Student: The site on this CRISPR-associated protein from Parabacteroides is mostly helical, with nonpolar side chains lying among glutamates, arginines and a lysine. How does a nanobody cover the greasy parts while accommodating those charges?

The target sequence is: MFINLSNHPSTNWSEKQLADARQYGDIVEYPFPDIPATEGEGYVASLSMEYAHEIIERYDPSEDVVHIMGEMCFSFALVRLLRKSGFVCVASTSERIVKEDRPGHKEVFFNFIRFRQYGFL

The starting nanobody is: EVQLVESGGGLVQPGRSLTLSCAASGFINNFDLMGWYRQAPGKQRELVAAIFNGFAASADSVKGRFTISRDNAKNSIYLQMNSLRPEDTALYYCARIRFTYGKRETVWGQGTQVTVSS

Here is the predicted structure of the unmutated complex.
């Protein structure tokens, strides 16, 4: 399984991103939770524990990979918890493409490049 | 079946400390999500602290005052409560949370009363 824990459903992915993800396994959607800007560290920590616990109970760290993209504090906590249990966690990388279609006006596009593993440290 | 039994509650003065204990009759380990919850009269049950796989966190309302810990040898979890305030008065519950066949299952203890008053 390739567990997509992000705000970007795989239905919106490029053919390259889909193909690269499928090299890890079948894609499963696992929506990224809303992290209200007004909530503190206790909220983030407890929610990340719930998410990590559910993933560890449902999936196998020897076979399944978790793709994590979203709010930074929750993502960092979740990655730490899942990696301690043996899961491989990855993020998407993309190139920022800036095109100036007229003087002083710029359009910004993001193009998927690869998956990159979290936490070699 | 696991059963959870809380103890250590009582009547204490503001500013004092208290330690709650939760003993499990069935096996618990680092991969069980364990927590302390509390319910004051007329209020909803709220999370106080949680522990999972060596990581512990306290709710923002008690951060810096309450600390959860686990002793696997005694098959128990604890809540150290420091600088107690009257608003900490509540029935305190131990809980174990599991996710089985896509369902979240919570085992609750019976609760232990903590009353903080002069």
């Amino acid at each position: 399984m390739f567990i997509n824990l992000s705000n970007h459903p795989s239905t919106n992915w490029s053919e390259k991103q889909l193909a690269d993800a499928r090299q890890y396994g079948d894609i499963v959607e696992y929506p990224f939770p809303d992290i209200p800007a007004t909530e503190g560290e206790g909220y983030v920590a407890s929610l990340s524990m719930e998410y990590a616990h559910e993933i560890i109970e449902r999936y196998d760290p020897s076979e399944d990979v978790v793709h994590i993209m979203g709010e930074m504090c929750f993502s960092f906590a979740l990655v730490r918890l899942l990696r301690k249990s043996g899961f491989v966690c990855v993020a998407s990388t993309s190139e920022r493409i800036v095109k100036e279609d007229r003087p002083g006006h710029k359009e910004v596009f993001f193009n998927f490049i690869r998956f990159r593993q979290y936490g070699f440290l | 079946e696991v059963q959870l039994v809380e103890s250590g509650g009582g009547l204490v003065q503001p500013g004092r400390s208290l330690t709650l204990s939760c003993a499990a009759s069935g096996f618990i380990n680092n991969f069980d999500l364990m927590g302390w919850y509390r319910q004051a009269p007329g209020k909803q049950r709220e999370l106080v602290a949680a522990i999972f796989n060596g990581f512990a966190a306290s709710a923002d309302s008690v951060k810096g005052r309450f600390t959860i810990s686990r002793d696997n040898a005694k098959n128990s979890i604890y809540l150290q409560m420091n600088s107690l305030r009257p608003e900490d008065t509540a029935l305190y519950y131990c809980a174990r949370i599991r996710f089985t066949y896509g369902k979240r299952e919570t085992v609750w203890g019976q609760g232990t009363q903590v009353t903080v008053s002069s």

Tutor: Every structure and outcome here is computed, and none has experimental confirmation. Numbering runs sequentially along each chain, without an antibody scheme. At the start, the nanobody's CDR2 rests Phe52 against target Met49, Ala52, His53 and Ile56, and Phe55 against target Arg80, Leu81 and Lys84. CDR1 and CDR3 gather near target Glu50 and His53. Each step mutates the parent, meaning the best nanobody so far.

Student: Does the variant with tyrosine in place of Ile97 and aspartate in place of Phe99, both in CDR3, outperform the parent?

Tutor: No, it is predicted to underperform badly. In the parent, Ile97 makes a backbone hydrogen bond to target His53, and Phe99 lies against target Glu54 and Glu57. The variant cannot be placed reliably. Aspartate may repel those glutamates, though the tyrosine could also contribute.

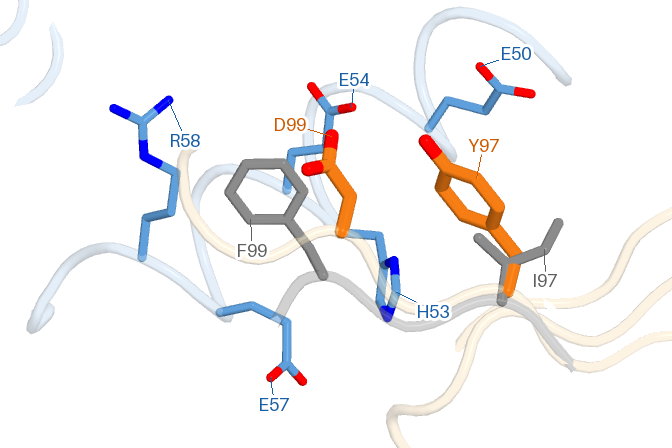
Tyr97 and Asp99 are overlaid on the parent's pose near target His53, Glu54 and Glu57, with old side chains gray, new ones orange and target residues blue. Throughout, dashed lines are the polar contacts of just the one model drawn; only those that persist from model to model count as bonds in the text.

Student: Do leucine in place of Asn53 in CDR2 and leucine in place of Gly102 in CDR3 improve complementarity?

Tutor: Yes, predicted binding improves greatly, and this becomes the parent. Position 53 trades hydrogen bonds to target Lys84 and Ser85 for packing against target Leu81. Leu102 reaches target Tyr30 and Tyr51, where glycine has no lasting contact. The nanobody's Phe31 also gains target Ile56. Burying more nonpolar surface probably helps, but neither leucine can take the credit alone.

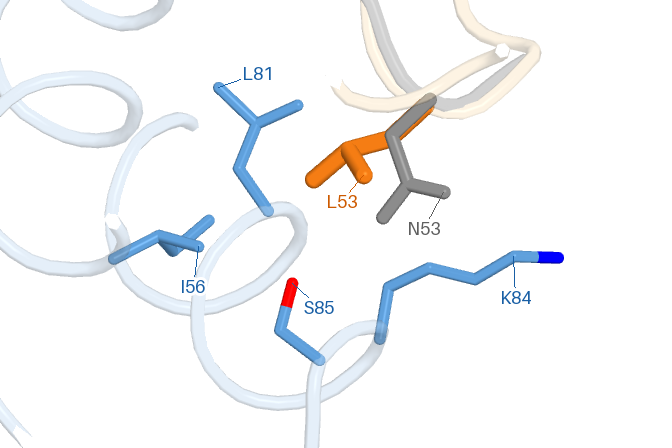
Leucine in place of Asn53 is shown with target Leu81, Lys84 and Ser85.

Student: With glutamine in place of Ser58 in CDR2 and histidine in place of Thr100 in CDR3, where does the variant stand?

Tutor: Level with the parent in predicted binding, so the parent stays. Before and after, position 58 only grazes target Gly42, and position 100 target Glu54. A salt bridge from framework Lys63 to target Glu41 disappears without evident net cost.

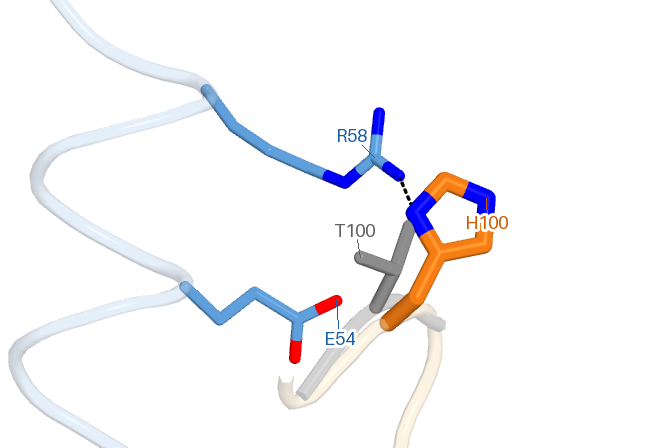
Histidine in place of Thr100 is shown with target Glu54 and Arg58.

Student: Do histidine in place of Phe31 in CDR1 and glycine in place of Ala50 in CDR2 weaken or strengthen binding?

Tutor: They weaken predicted binding sharply. Position 31 exchanges packing on target Ile56 for a backbone hydrogen bond to target His53, while position 50 still just brushes target Met49. The nanobody's Tyr101 also loses target Glu54 and Arg58. Lost nonpolar contact or glycine's flexibility could be responsible.

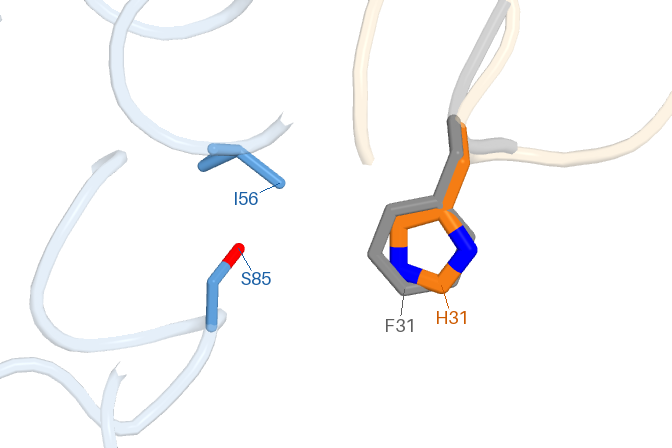
Histidine in place of Phe31 is shown with target Ile56 and Ser85.

Student: Choose a label for valine in place of Phe52 with tyrosine in place of Phe99: beneficial, detrimental or neutral.

Tutor: Strongly detrimental in the prediction, with no dependable binding arrangement. Valine is probably too short to span the four target residues beneath Phe52. However, Phe99 lies against target Glu50 and Tyr51 in this parent, and an added hydroxyl there might also interfere.

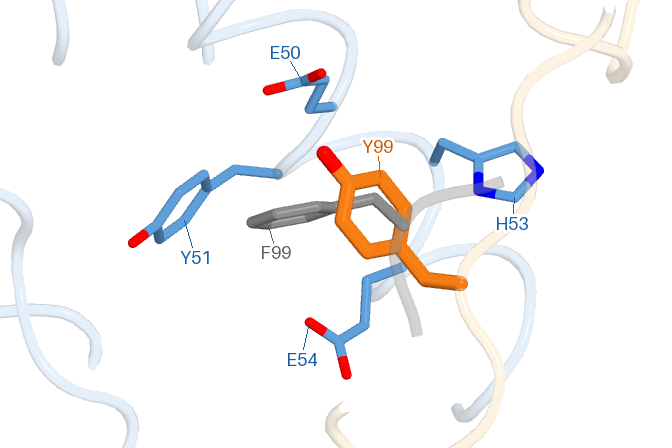
Tyrosine in place of Phe99 is overlaid on the parent's pose near target Glu50 and Tyr51.

Student: Compared with the parent, does binding improve with leucine in place of Phe99 and serine in place of Arg104 in CDR3?

Tutor: No, predicted binding is on a par, and neither is kept. Leu99 retains target Glu50 but loses target Tyr51, and Ser104 gives up arginine's salt bridge to that glutamate. Both the ring and the bridge seem dispensable in this combination.

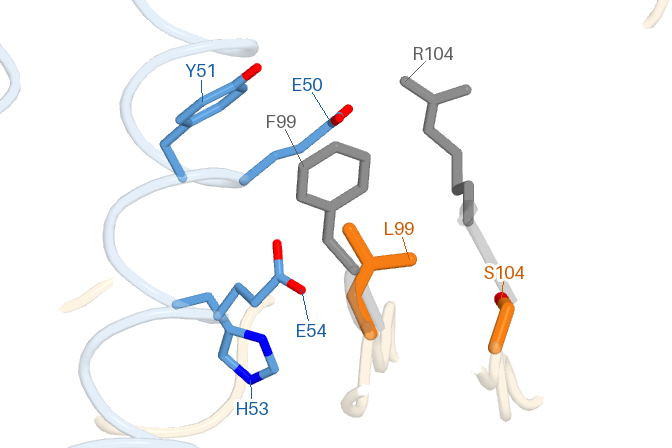
The new Leu99 and Ser104 are shown with target Glu50 and Tyr51.

Student: Is it correct that glycine in place of Phe52 with serine in place of Phe55 outperforms the parent?

Tutor: No, it is predicted to do far worse. The rings covering the target patches around Met49 and Leu81 are both gone, and no trustworthy placement emerges. Such small replacements presumably cannot fill the space.

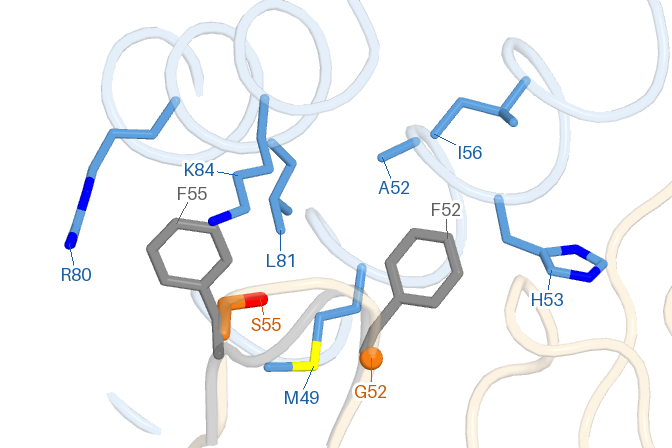
The new Gly52 and Ser55 are overlaid on the parent's pose near target Met49, Ile56 and Leu81.

Student: Do aspartate in place of Leu33 in CDR1 and arginine in place of Leu102 improve the fit?

Tutor: No, modelled binding worsens greatly. The parent's Leu33 covers target Met49, Glu50 and His53, and its Leu102 meets two target tyrosines. The variant's position is uncertain, but both mutations put charge where nonpolar packing sits, and aspartate may also repel target Glu50.

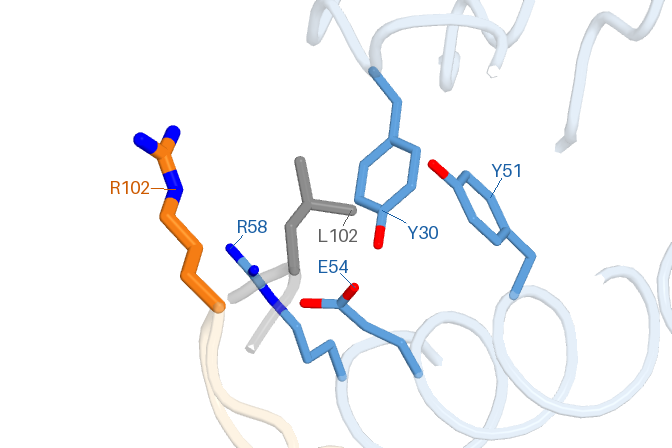
Arginine in place of Leu102 is overlaid on the parent's pose near target Tyr30 and Tyr51.

Student: Where does tyrosine in place of Phe55 with glutamine in place of Ala59, both in CDR2, stand?

Tutor: Level in the prediction, so the parent remains. Tyrosine keeps the ring's three partners. Gln59 hydrogen-bonds to target Ser46 and the backbone of target Gly42, which alanine hardly reaches. Those bonds may merely replace bonds to water.

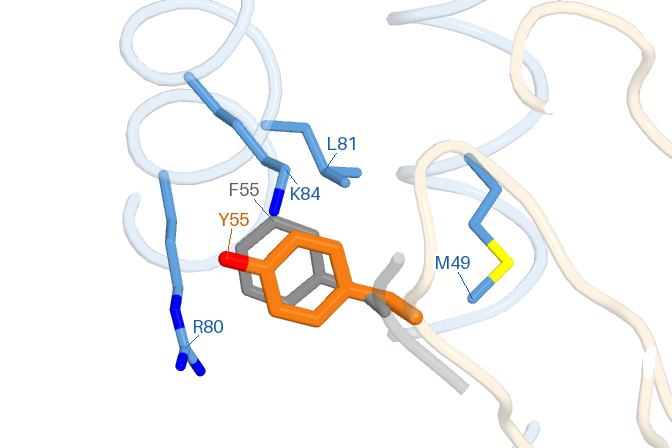
Tyrosine in place of Phe55 is shown with target Arg80, Leu81 and Lys84.

Student: Does tyrosine in place of Phe55 weaken or strengthen binding when paired with leucine in place of Ile97?

Tutor: Neither; predicted binding is steady, and the parent stays. Tyr55 again packs as phenylalanine does, and Leu97, like isoleucine, only skims target Glu50 and His53. Both swaps appear tolerated, although some packing on target Ile56 and Tyr51 is lost elsewhere.

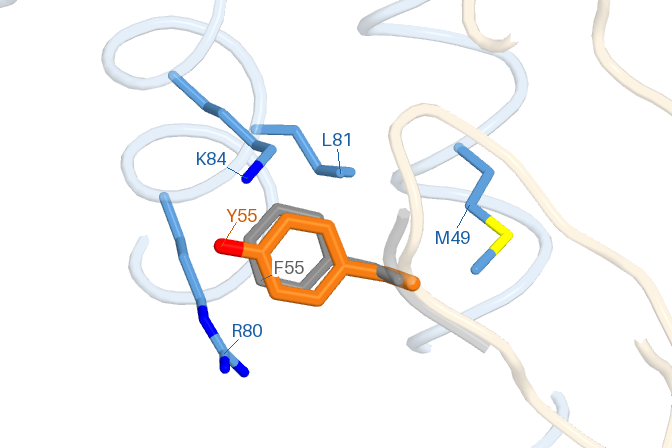
Tyrosine in place of Phe55 is shown with target Met49, Arg80, Leu81 and Lys84.

Student: Is asparagine in place of Tyr101 with phenylalanine in place of Thr106, both in CDR3, beneficial, detrimental or neutral?

Tutor: Beneficial for predicted binding, and this becomes the parent. Asn101 keeps the backbone hydrogen bond to target Glu54 and replaces packing against target Arg58 with a hydrogen bond. An amide oxygen suits arginine, which may explain the gain. Position 106 has no stable target contact either way, but an indirect contribution remains possible.

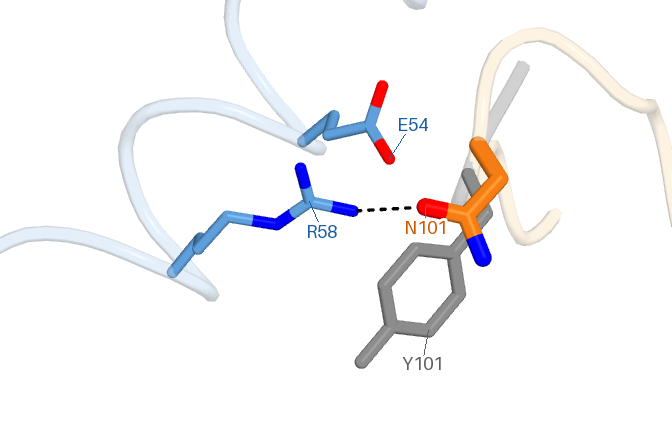
Asparagine in place of Tyr101 is shown with target Glu54 and Arg58.

Student: Against this parent, does binding improve with isoleucine in place of Leu53 and tyrosine in place of Ile97?

Tutor: No, predicted binding declines. Ile53 keeps target Leu81 and adds target Lys84, while Tyr97 presses against target Glu50, His53 and Glu54, hydrogen-bonding to the last. Yet the nanobody's Arg98 loses target His53, and Phe99 shifts from target Glu50 and Tyr51 to Glu54. The bulky tyrosine may gain its contacts by displacing its neighbours.

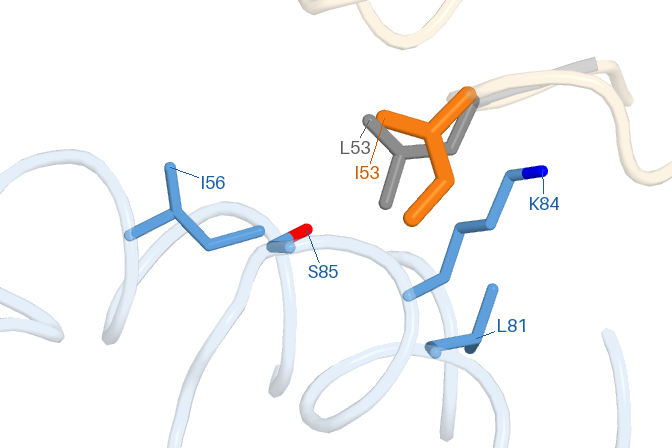
Isoleucine in place of Leu53 is shown with target Leu81 and Lys84.

Student: Does aspartate in place of Asn30 with leucine in place of Phe31, both in CDR1, outperform the parent?

Tutor: No, computed performance is on par, and neither is kept. Position 30 has no persistent contact in either form. Leu31 only brushes target His53 and Ile56, suggesting that phenylalanine's closer packing on the latter is not essential.

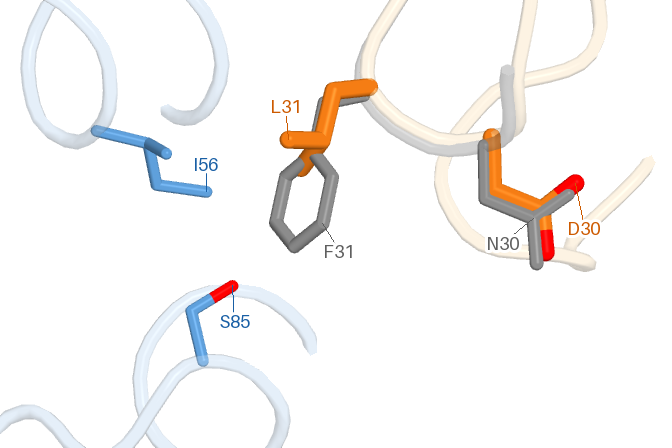
The new Asp30 and Leu31 are shown with target Ile56 and Ser85.

Student: Do lysine in place of Leu53 and glutamine in place of CDR3's Arg98 improve complementarity?

Tutor: No, predicted binding becomes much worse. Lys53 leaves target Leu81 and scarcely reaches target Ile56 and Ser85. Gln98 swaps packing on target His53 for a hydrogen bond to target Glu57. Lysine plausibly suits a nonpolar patch near target Lys84 poorly, though either mutation could be costly.

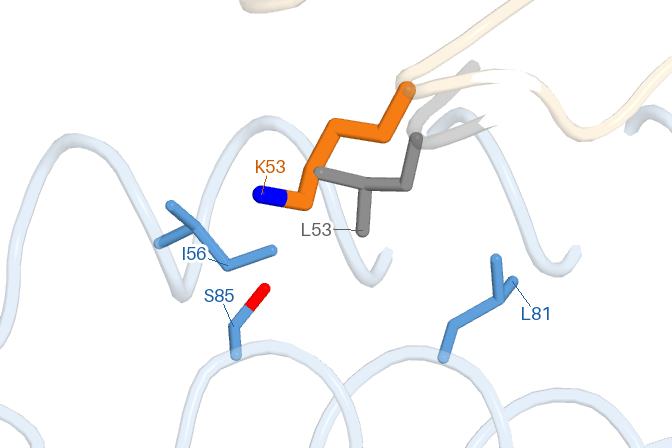
Lysine in place of Leu53 is shown with target Ile56, Leu81 and Ser85.

Student: Where does tyrosine in place of Leu33 with glycine in place of Arg104 stand?

Tutor: Far behind the parent in predicted binding. Both positions lose target Glu50, while the nanobody's Phe52 loses target Met49 and its Leu53 loses target Leu81. Since serine is tolerated at 104 in another pairing, crowding by tyrosine or loosening by glycine seems a likelier cause than the missing salt bridge.

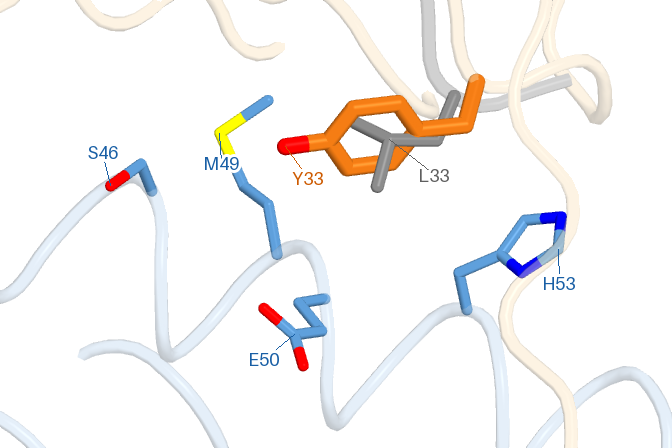
Tyrosine in place of Leu33 is shown with target Met49, Glu50 and His53.

Student: Do tryptophan in place of Phe55 and tyrosine in place of Ala56, both in CDR2, weaken or strengthen binding?

Tutor: They weaken predicted binding. Trp55 keeps target Arg80, Leu81 and Lys84, and position 56 still only grazes target Met49. The contacts do not explain the decline.

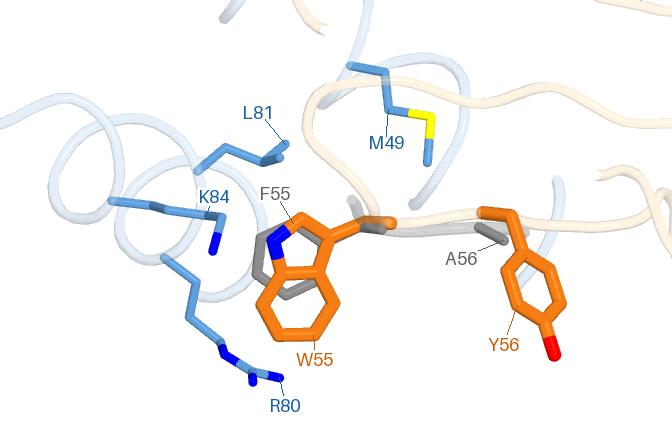
The new Trp55 and Tyr56 are shown with target Met49, Arg80, Leu81 and Lys84.

Student: Which design ranks highest overall?

Tutor: The one carrying Leu53, Asn101, Leu102 and Phe106. It is predicted to bind far better than the start, with a confidently modelled interface.

Its sequence is: EVQLVESGGGLVQPGRSLTLSCAASGFINNFDLMGWYRQAPGKQRELVAAIFLGFAASADSVKGRFTISRDNAKNSIYLQMNSLRPEDTALYYCARIRFTNLKREFVWGQGTQVTVSS

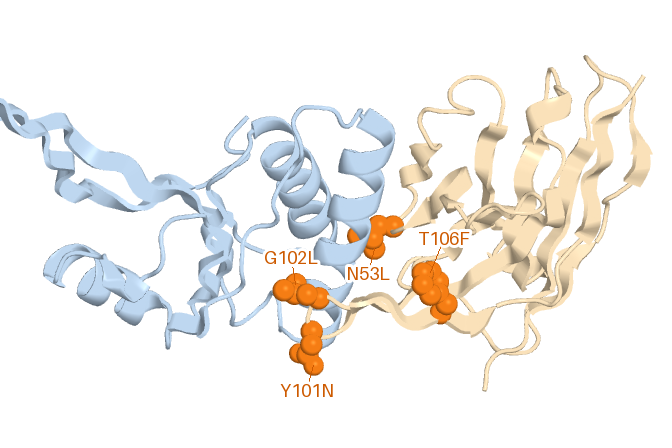
The final complex shows the target in pale blue and the nanobody in pale orange, with side chains that differ from the start as orange spheres.

Student: What does this target want from a binder?

Tutor: The predictions favor nonpolar packing, although paired mutations leave individual roles inferred. That means leucine at nanobody position 33 and phenylalanine at 52 over target Met49 and His53, leucine at 53 and phenylalanine or tyrosine at 55 against target Leu81, and leucine at 102 by target Tyr30, Pro31 and Tyr51. Asparagine at 101 offers target Arg58 a polar partner, and nanobody positions 31 and 99 accept phenylalanine or leucine.

They disfavor variants that shrink position 52, put charge at 33, 53, 99 or 102, place tyrosine at 33 or 97, or enlarge 55 and 56 together. Preserving the packing is generally favored over trading it for extra hydrogen bonds.